# Redesigning a nanobody against a DinB-like protein

The target is a DinB-like domain-containing protein from Chloroflexota.

Target sequence: MKSEIIQSYLDLMDSQRETVLSMLDGLSDEQLWQRPAPKEWSIGEILDHNYLLMASFLPAVRNLYGWFGWYGRLRRSRTYATKIEDVYRDPKFPQWVGFLWTPRFNTRKPVPLEILKAELRGLHSDIRQFYEDKEEDILGSLHLYDPVFGWINLIVTLRIGIYHDQLHFDDVIKQFNEIKRMETP

Starting nanobody, numbered sequentially along the chain: QVQLQESGGGLVQPGGSLRLSCSASGSLSSINIVGWYRQALGKQRELVANIQDSGNAAYIDSVKGRFTISRDNAKNMVYLQMNSLKPEDTAVYFCNAEKFIFFAGPGRYNYWGQGTQVTVSS

Here is the predicted structure of the unmutated complex.
């Protein structure tokens, strides 16, 4: 039985990504990697940050499910969260978390846009392949610990990643619009 | 922690093939992305191809369809099969491994090999 909520989240993940990536076609490599200010990330760096966050999460989710899926079946909850509000818009969200989510030790070498696109698409395909055939109640019954959000189940974990992606995709859109505004005096 | 050693470079005629190999001294199972970069004389080092642990590969447009990257985690090996070589492919090729860190936020560490020369001359 495929979960309608999981499928809707995976569709959202993919659709919001493709909206932004299609908009970026035609950017030069210079525009892609030019920081708008010394302390602000370029579009390329923002895309790489989104990739790195989700790529770091997926092994943890897979390992938890692999080692404890049997335990999830034994402890199946009839009630589990499937939705969460946008945590990045919550006034209580700790501002120091941006410090944790910024790659402080690795400035990635510039690569062409097609590489960034292929990496994000490949990663999201891996996430889809993992989640789409899993039982919703097992995903809802297994929890991982996040130092910012505490104990969250694997469904909420996916949703939070989708909110994070959009947070930074909004920054990409803002920078792209500024680039195009400067090109059309 | 991970040391990389390239081999398989050399001189080849245009249209020829080479297979680059990269052996890792540590376990590749802990490495998230492996890749090949190249640096032609007078140019900056550029990514050629990379491959995620899942097998997803990405290529720059100039090598798509001609080059194939692969990794064998059990043997701690990374390969780059280069077919239909062109003089423009002449460069030093470097093996690269990236390990993602999660503890203090997302980040990555890079490991580099010493490079192997590929020369494509008519």
């Amino acid at each position: 039985m495929k979960s309608e909520i999981i499928q809707s989240y995976l569709d959202l993940m993919d659709s919001q990504r493709e909206t932004v990536l299609s908009m970026l076609d035609g950017l030069s490599d210079e525009q892609l990697w030019q920081r708008p200010a010394p302390k602000e990330w370029s579009i390329g760096e923002i895309l790489d940050h989104n990739y790195l966050l989700m790529a770091s999460f997926l092994p943890a989710v897979r390992n938890l499910y692999g080692w404890f899926g049997w335990y999830g079946r034994l402890r199946r909850s009839r009630t589990y969260a499937t939705k969460i509000e946008d945590v990045y818009r919550d006034p209580k969200f700790p501002q120091w978390v941006g410090f944790l989510w910024t790659p402080r030790f690795n400035t990635r070498k510039p690569v062409p846009l097609e590489i960034l696109k292929a990496e994000l698409r490949g990663l999201h395909s891996d996430i889809r392949q993992f989640y789409e055939d899993k039982e919703e109640d097992i995903l809802g019954s297994l929890h991982l610990y996040d130092p910012v959000f505490g104990w969250i189940n694997l469904i909420v974990t996916l949703r939070i990643g989708i909110y994070h992606d959009q947070l930074h995709f909004d920054d990409v859109i803002k920078q792209f619009n500024e680039i195009k505004r400067m090109e059309t005096p | 922690q991970v040391q990389l050693q390239e081999s398989g470079g050399g001189l080849v005629q245009p249209g020829g093939s080479l297979r680059l190999s990269c052996s890792a001294s540590g376990s590749l199972s802990s490495i998230n992305i492996v890749g090949w970069y190249r640096q032609a004389l007078g140019k900056q080092r550029e990514l050629v191809a990379n491959i995620q642990d899942s097998g997803n590969a990405a290529y720059i447009d100039s090598v798509k369809g001609r080059f194939t990257i692969s990794r064998d985690n059990a043997k701690n090996m990374v390969y780059l099969q280069m077919n239909s070589l062109k003089p423009e492919d002449t460069a030093v090729y470097f093996c690269n491994a990236e390990k993602f860190i999660f503890f203090a936020g997302p980040g990555r560490y890079n490991y580099w090999g010493q490079g192997t020369q590929v020369t494509v001359s008519s």

All the structures and binding effects here were computed, and none was measured.

## Step 1: Q52->M/F100->I

The binder's Q52, in CDR2, rested against target Y51, while F100 in CDR3 covered target Y51, L52 and A55. Swapping them for methionine and isoleucine was predicted to weaken binding. M52 extended to target G122 and L123, but I100 traded Y51 and A55 for S56. An aromatic ring may cover this helix better, though either change could be responsible.

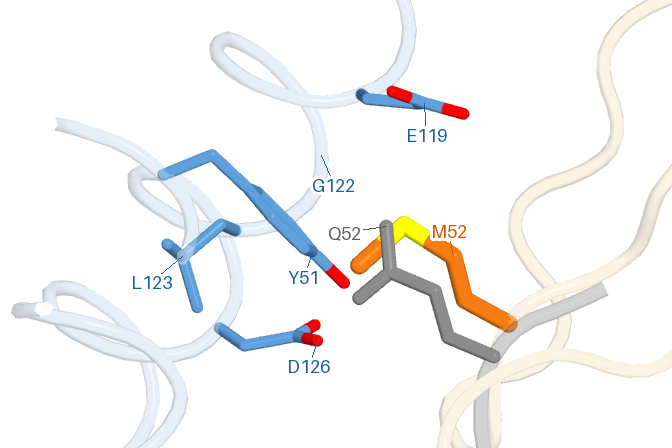
Q52->M near target Y51, G122 and L123, with the old side chain gray, the new one orange and target residues blue. Dashes in these pictures mark polar contacts in a single prediction; the discussion ignores those that don't recur across predictions.

## Step 2: R108->T

In CDR3, the binder's R108 formed a salt bridge with target D48, despite lying near the target's own R108. Threonine brought a large predicted loss, and no reliable binding pose emerged. Short and uncharged, it probably could not replace the pairing with D48.

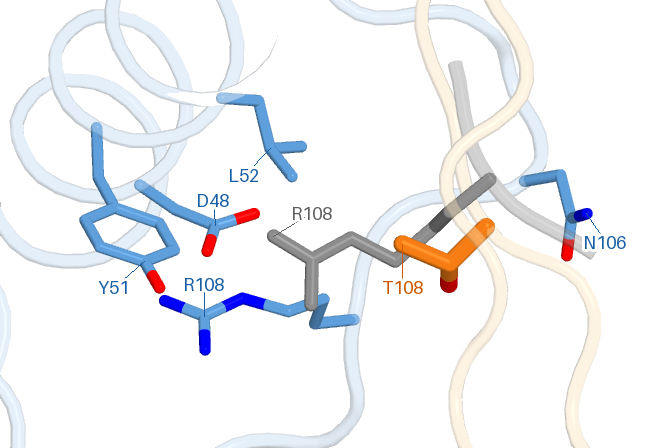
R108->T near target D48, L52 and R108.

## Step 3: I33->V

The binder's I33, in CDR1, leaned on target Y51. Trimming it to valine was predicted to boost binding, and this became the working design. V33 made no consistent contact with the target, so the contacts leave the gain unexplained.

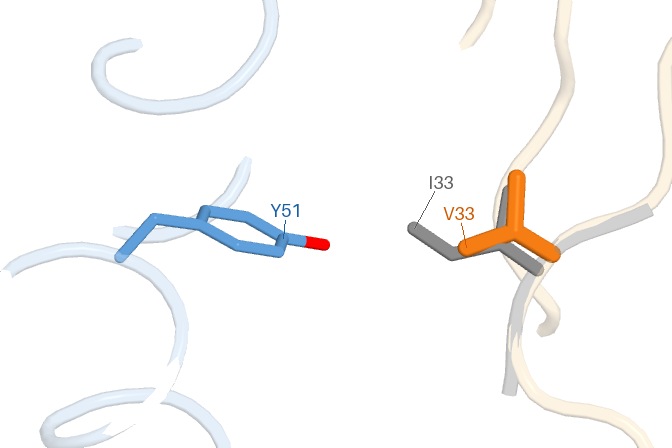
I33->V beside target Y51.

## Step 4: F100->Y/R108->H

Tyrosine replaced the binder's F100, over target Y51, L52 and A55, and histidine replaced its R108, which paired with target D48 and touched L52. This was a far poorer predicted binder, with no dependable pose. Histidine is shorter than arginine and mostly neutral, so after step 2 the D48 salt bridge was the likelier casualty.

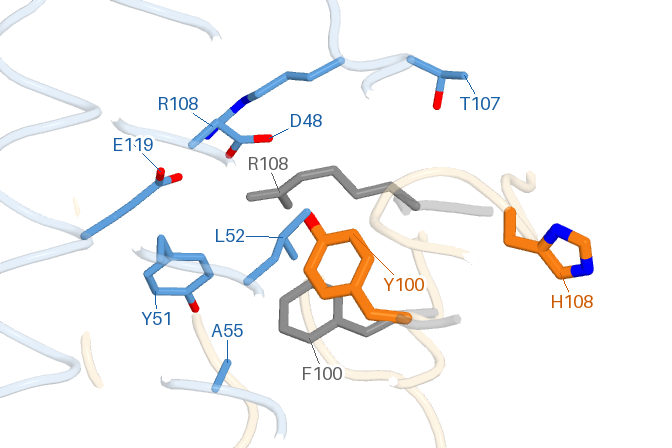
F100->Y/R108->H laid onto the earlier design's pose, near target D48, Y51, L52 and A55.

## Step 5: F100->Y/F102->Q

The binder's F100, on the same patch, again became tyrosine, while nearby F102, lying against target S56, became glutamine. Together they were predicted to diminish binding. Y100 kept the ring's packing and added a hydrogen bond to target Y51, but Q102 only grazed S56, which suggests that losing the ring at 102 was the cost.

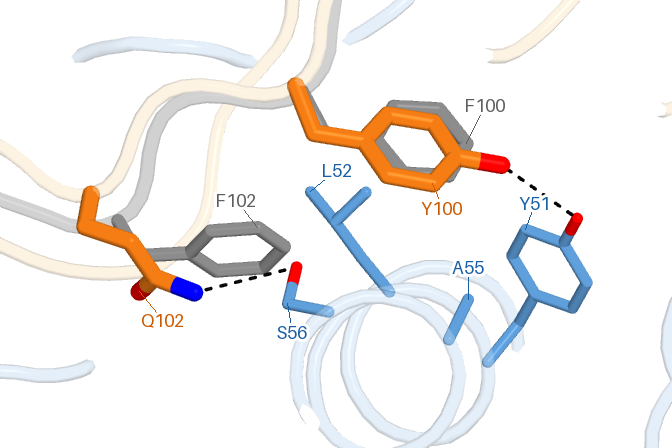
F100->Y/F102->Q near target Y51, L52, A55 and S56.

## Step 6: G105->P

The binder's G105, in CDR3, had no lasting contact with the target. Proline there was predicted to weaken binding sharply, leaving the pose uncertain. Glycine allows backbone angles that proline forbids, so the loop may have lost a shape it needed.

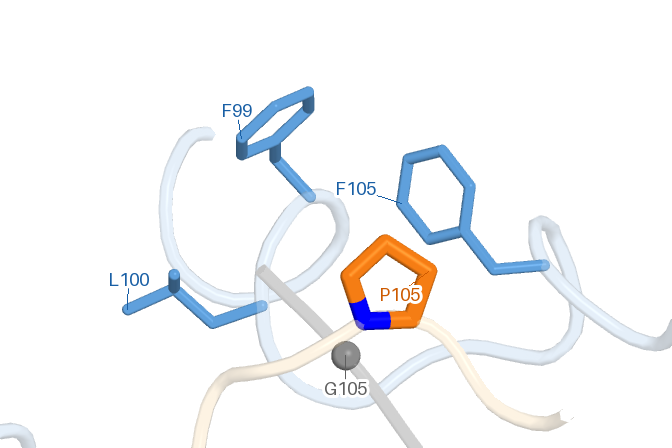
G105->P laid onto the earlier design's pose, near target F99, L100 and F105.

## Step 7: Q52->R/N56->Q

In CDR2, the binder's Q52 now hydrogen-bonded to target Y51, and N56 to target D126 and the backbone of G122. Arginine and glutamine in their places gave a predicted gain, and both joined the working design.

R52 packed against target Y51 and L123 and formed a salt bridge with D126, although it also approached the positive R62. Q56 stayed against G122 and bonded to D126, but gave up the backbone bond. Binder F102 also picked up target L53. The new charge pair may have helped, but neither change was tested alone.

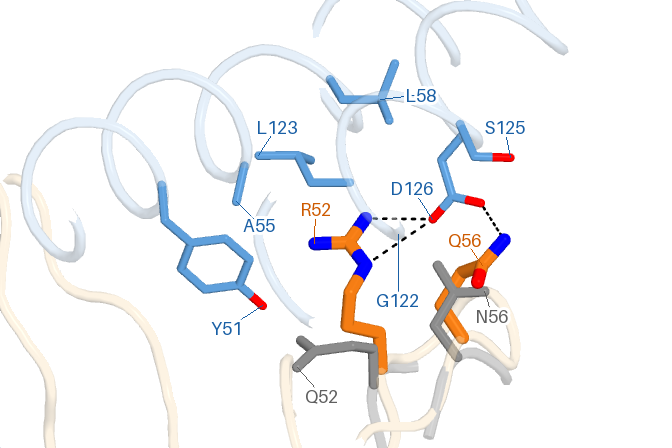
Q52->R/N56->Q near target Y51, G122, L123 and D126.

## Step 8: Y59->I/G107->E

The binder's Y59, in CDR2, brushed target E114 and I115, and G107, in CDR3, brushed L52. Changing them to isoleucine and glutamate was predicted to strengthen binding, and the pair was carried forward.

I59 remained peripheral, while E107 formed a salt bridge with R104 in a target loop, and binder Q56 gained a hydrogen bond to target S125. Matching that loop's positive charge is a plausible reason, though the two changes share the credit.

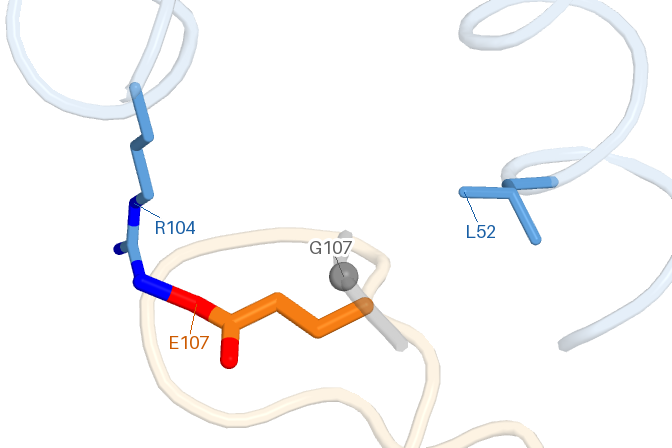
G107->E near target L52 and R104.

## Step 9: I59->L/R108->W

Leucine replaced the binder's I59, at the fringe of target E114 and I115, and tryptophan replaced its R108, the partner of target D48. The predicted loss was large, and no convincing pose was found. Tryptophan offers bulk without charge, which probably suits D48 poorly, though L59 may have contributed.

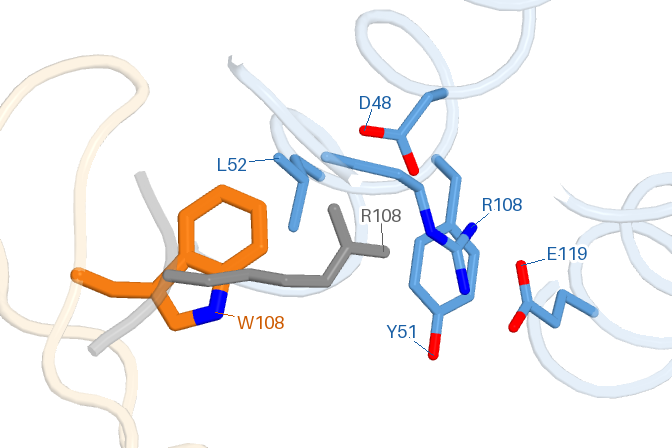
R108->W laid onto the earlier design's pose, near target D48, L52 and R108.

## Step 10: F100->Y

This time the binder's F100, on target Y51, L52 and A55, was the only residue changed. Predicted binding stayed about level, so the working design kept phenylalanine. Tyrosine preserved the packing and hydrogen-bonded to Y51, perhaps only repaying the cost of taking its hydroxyl out of water. That tolerance points toward the accompanying changes as the trouble in steps 4 and 5.

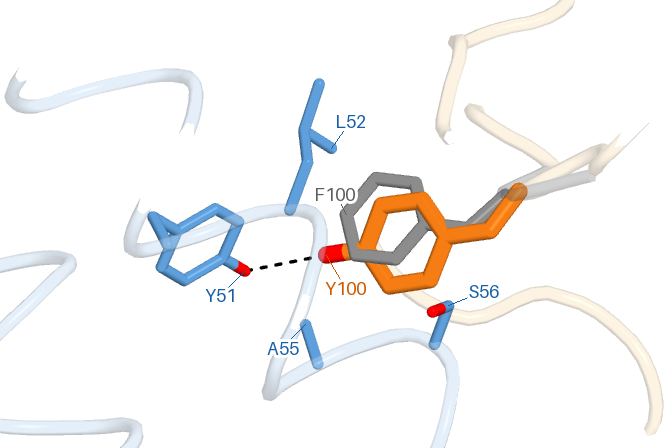
F100->Y near target Y51, L52, A55 and S56.

## Step 11: N50->I/F100->L

The binder's N50, in CDR2, hydrogen-bonded to target E119, and F100 lay across target Y51, L52 and A55. With isoleucine and leucine there, the nanobody was a much poorer predicted binder and could not be placed reliably. Isoleucine's side chain cannot bond to glutamate, and leucine lacks a flat ring, so either might explain the drop.

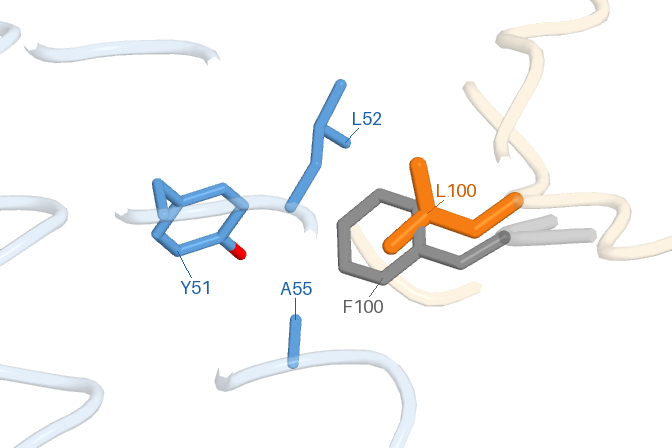
F100->L near target Y51, L52 and A55.

## Step 12: A58->R

The binder's small A58, in CDR2, sat against target I115. Arginine was predicted to diminish binding greatly. R58 lay along target A118 and E119 instead, and although binder Q56 regained a bond to the backbone of target G122, the hydrogen bonds from binder N50 to target E119 and binder R52 to target Y51 disappeared. The long side chain seems to have crowded its neighbors.

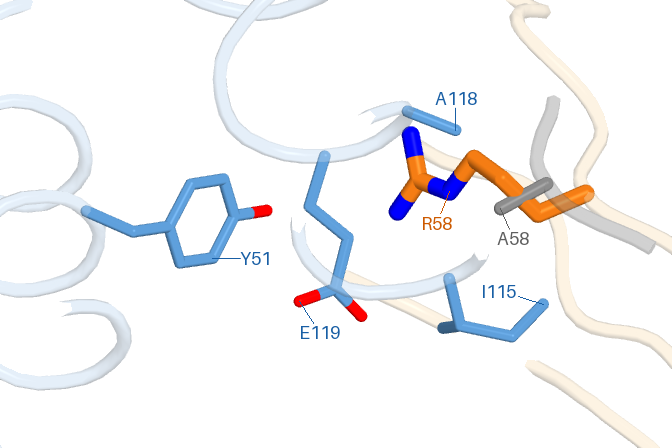
A58->R near target I115, A118 and E119.

## Step 13: R52->Q/E107->W

The binder's R52 engaged target Y51, L123 and D126, and its E107 paired with target R104. Substituting glutamine and tryptophan left predicted binding essentially unchanged, and neither was adopted.

Both salt bridges went, but Q52 still bonded to Y51 and avoided the like charge of target R62, while W107 packed against target F105. Binder Q56 also settled against target D126, and binder R108 gained a backbone hydrogen bond with target N106. These contacts may have compensated, so the two salt bridges look replaceable.

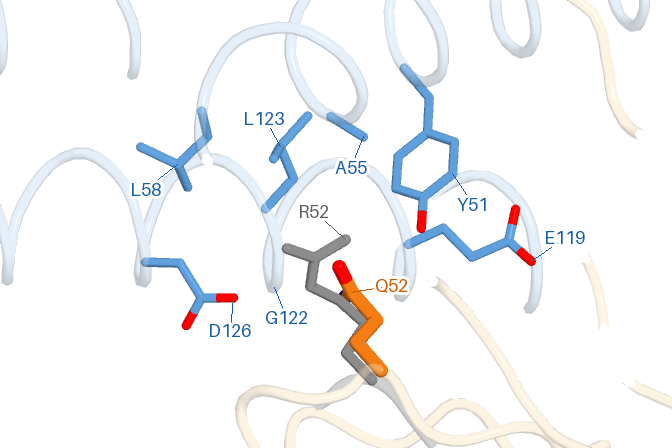
R52->Q near target Y51, L123 and D126.

## Step 14: F100->Y/A104->P

Tyrosine again replaced the binder's F100 over target Y51, L52 and A55, now with proline for A104, a CDR3 residue that skimmed target L100 and R104. There was no clear predicted gain or loss, and the working design stood. Y100 bonded to Y51 and also reached S56, binder F102 met target W101, and P104 stayed marginal. The loop apparently accepts proline more readily at 104 than at 105.

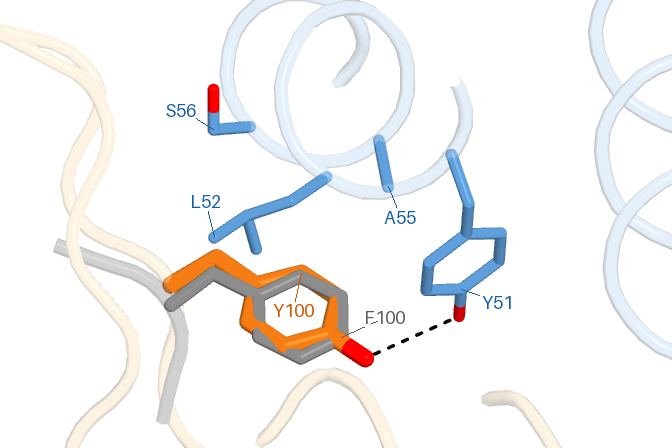
F100->Y near target Y51, L52, A55 and S56.

## Step 15: R52->N/P106->H

The binder's R52, spanning target Y51, L123 and D126, became asparagine, and P106 in CDR3, nestled against target H49, L52 and L53, became histidine. A large predicted loss followed.

N52 held only a hydrogen bond to D126. H106 kept L52 and L53 but lost H49, and new bonds from H106 to target S56 and binder S54 to target R62 did not make up the difference. Asparagine may be too short to reach Y51, or compact proline may fit its site better.

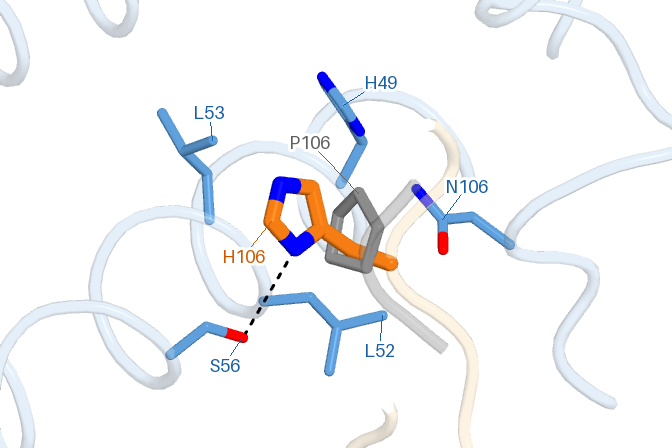
P106->H near target H49, L52, L53 and S56.

## Step 16: N50->Y/I59->L

Tyrosine replaced the binder's N50, which bonded to target E119, and leucine replaced I59, at the edge of target E114 and I115. The pair was predicted to weaken binding substantially.

Y50 bonded to the target backbone at A118 and E119, and L59 just grazed I115. The whole pose shifted, separating binder Q56 from target S125 and binder P106 from target H49. Tyrosine's bulk probably displaced the nanobody, although leucine's role was not isolated.

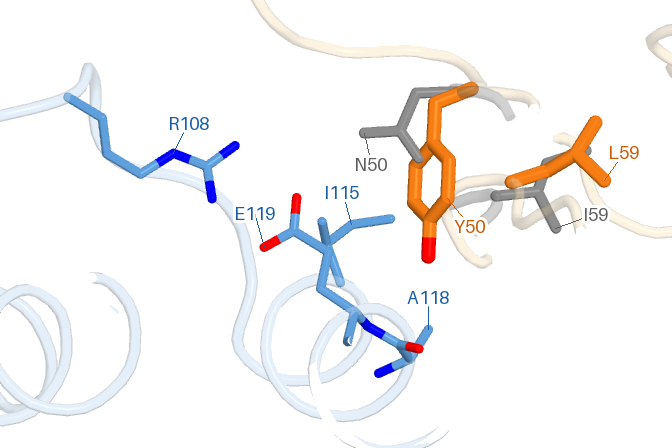
N50->Y/I59->L near target I115, A118 and E119.

## Step 17: A104->Q/R108->Y

The binder's A104, lightly touching target L100 and R104, became glutamine, and its R108, engaging target D48 and L52, became tyrosine. The result was a far poorer predicted binder with no trustworthy pose. Like the other replacements for R108, tyrosine supplies no dependable positive charge for D48, the likeliest explanation, though Q104 was never tried alone.

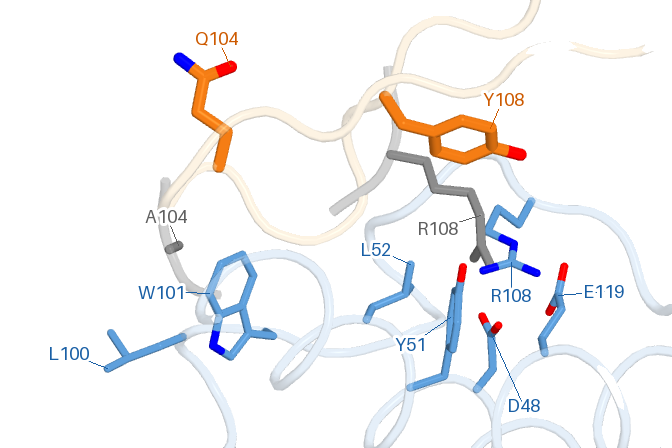
A104->Q/R108->Y laid onto the earlier design's pose, near target D48, L52, L100 and R108.

## The final design

The best design came from step 8 and carried I33->V/Q52->R/N56->Q/Y59->I/G107->E. It was a far better predicted binder than the starting nanobody, with a confidently modelled interface.

Final sequence: QVQLQESGGGLVQPGGSLRLSCSASGSLSSINVVGWYRQALGKQRELVANIRDSGQAAIIDSVKGRFTISRDNAKNMVYLQMNSLKPEDTAVYFCNAEKFIFFAGPERYNYWGQGTQVTVSS

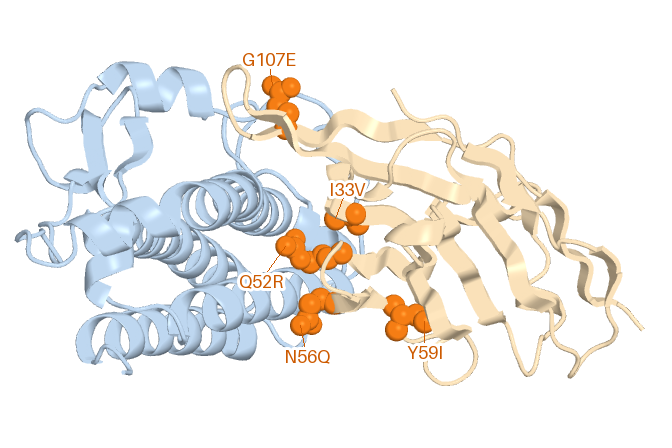
The final complex, with the target pale blue, the binder pale orange and side chains that differ from the start as orange spheres.

## What this target wants

In CDR3, the predictions most consistently favor arginine at binder position 108, facing target D48. They also favor an aromatic ring, phenylalanine or tyrosine, at 100 over target Y51, L52 and A55, and glycine over proline at 105. Paired changes give weaker support for keeping F102 and P106. At 107, glutamate facing target R104 and tryptophan against target F105 both appear workable.

In CDR2, they favor a compact hydrogen-bonding residue at 50 for target E119, a small one at 58 against target I115, and a long polar one at 52 that reaches target Y51. Binder S54 and Q56 add hydrogen bonds to target D126 and S125, while framework L47, I60 and D61, never varied, cover target V111, E114 and I115. In CDR1, valine is preferred to isoleucine at 33.

The predictions argue against removing the charge at binder position 108, adding bulk at 50 or 58, stiffening 105, or giving up the ring at 100.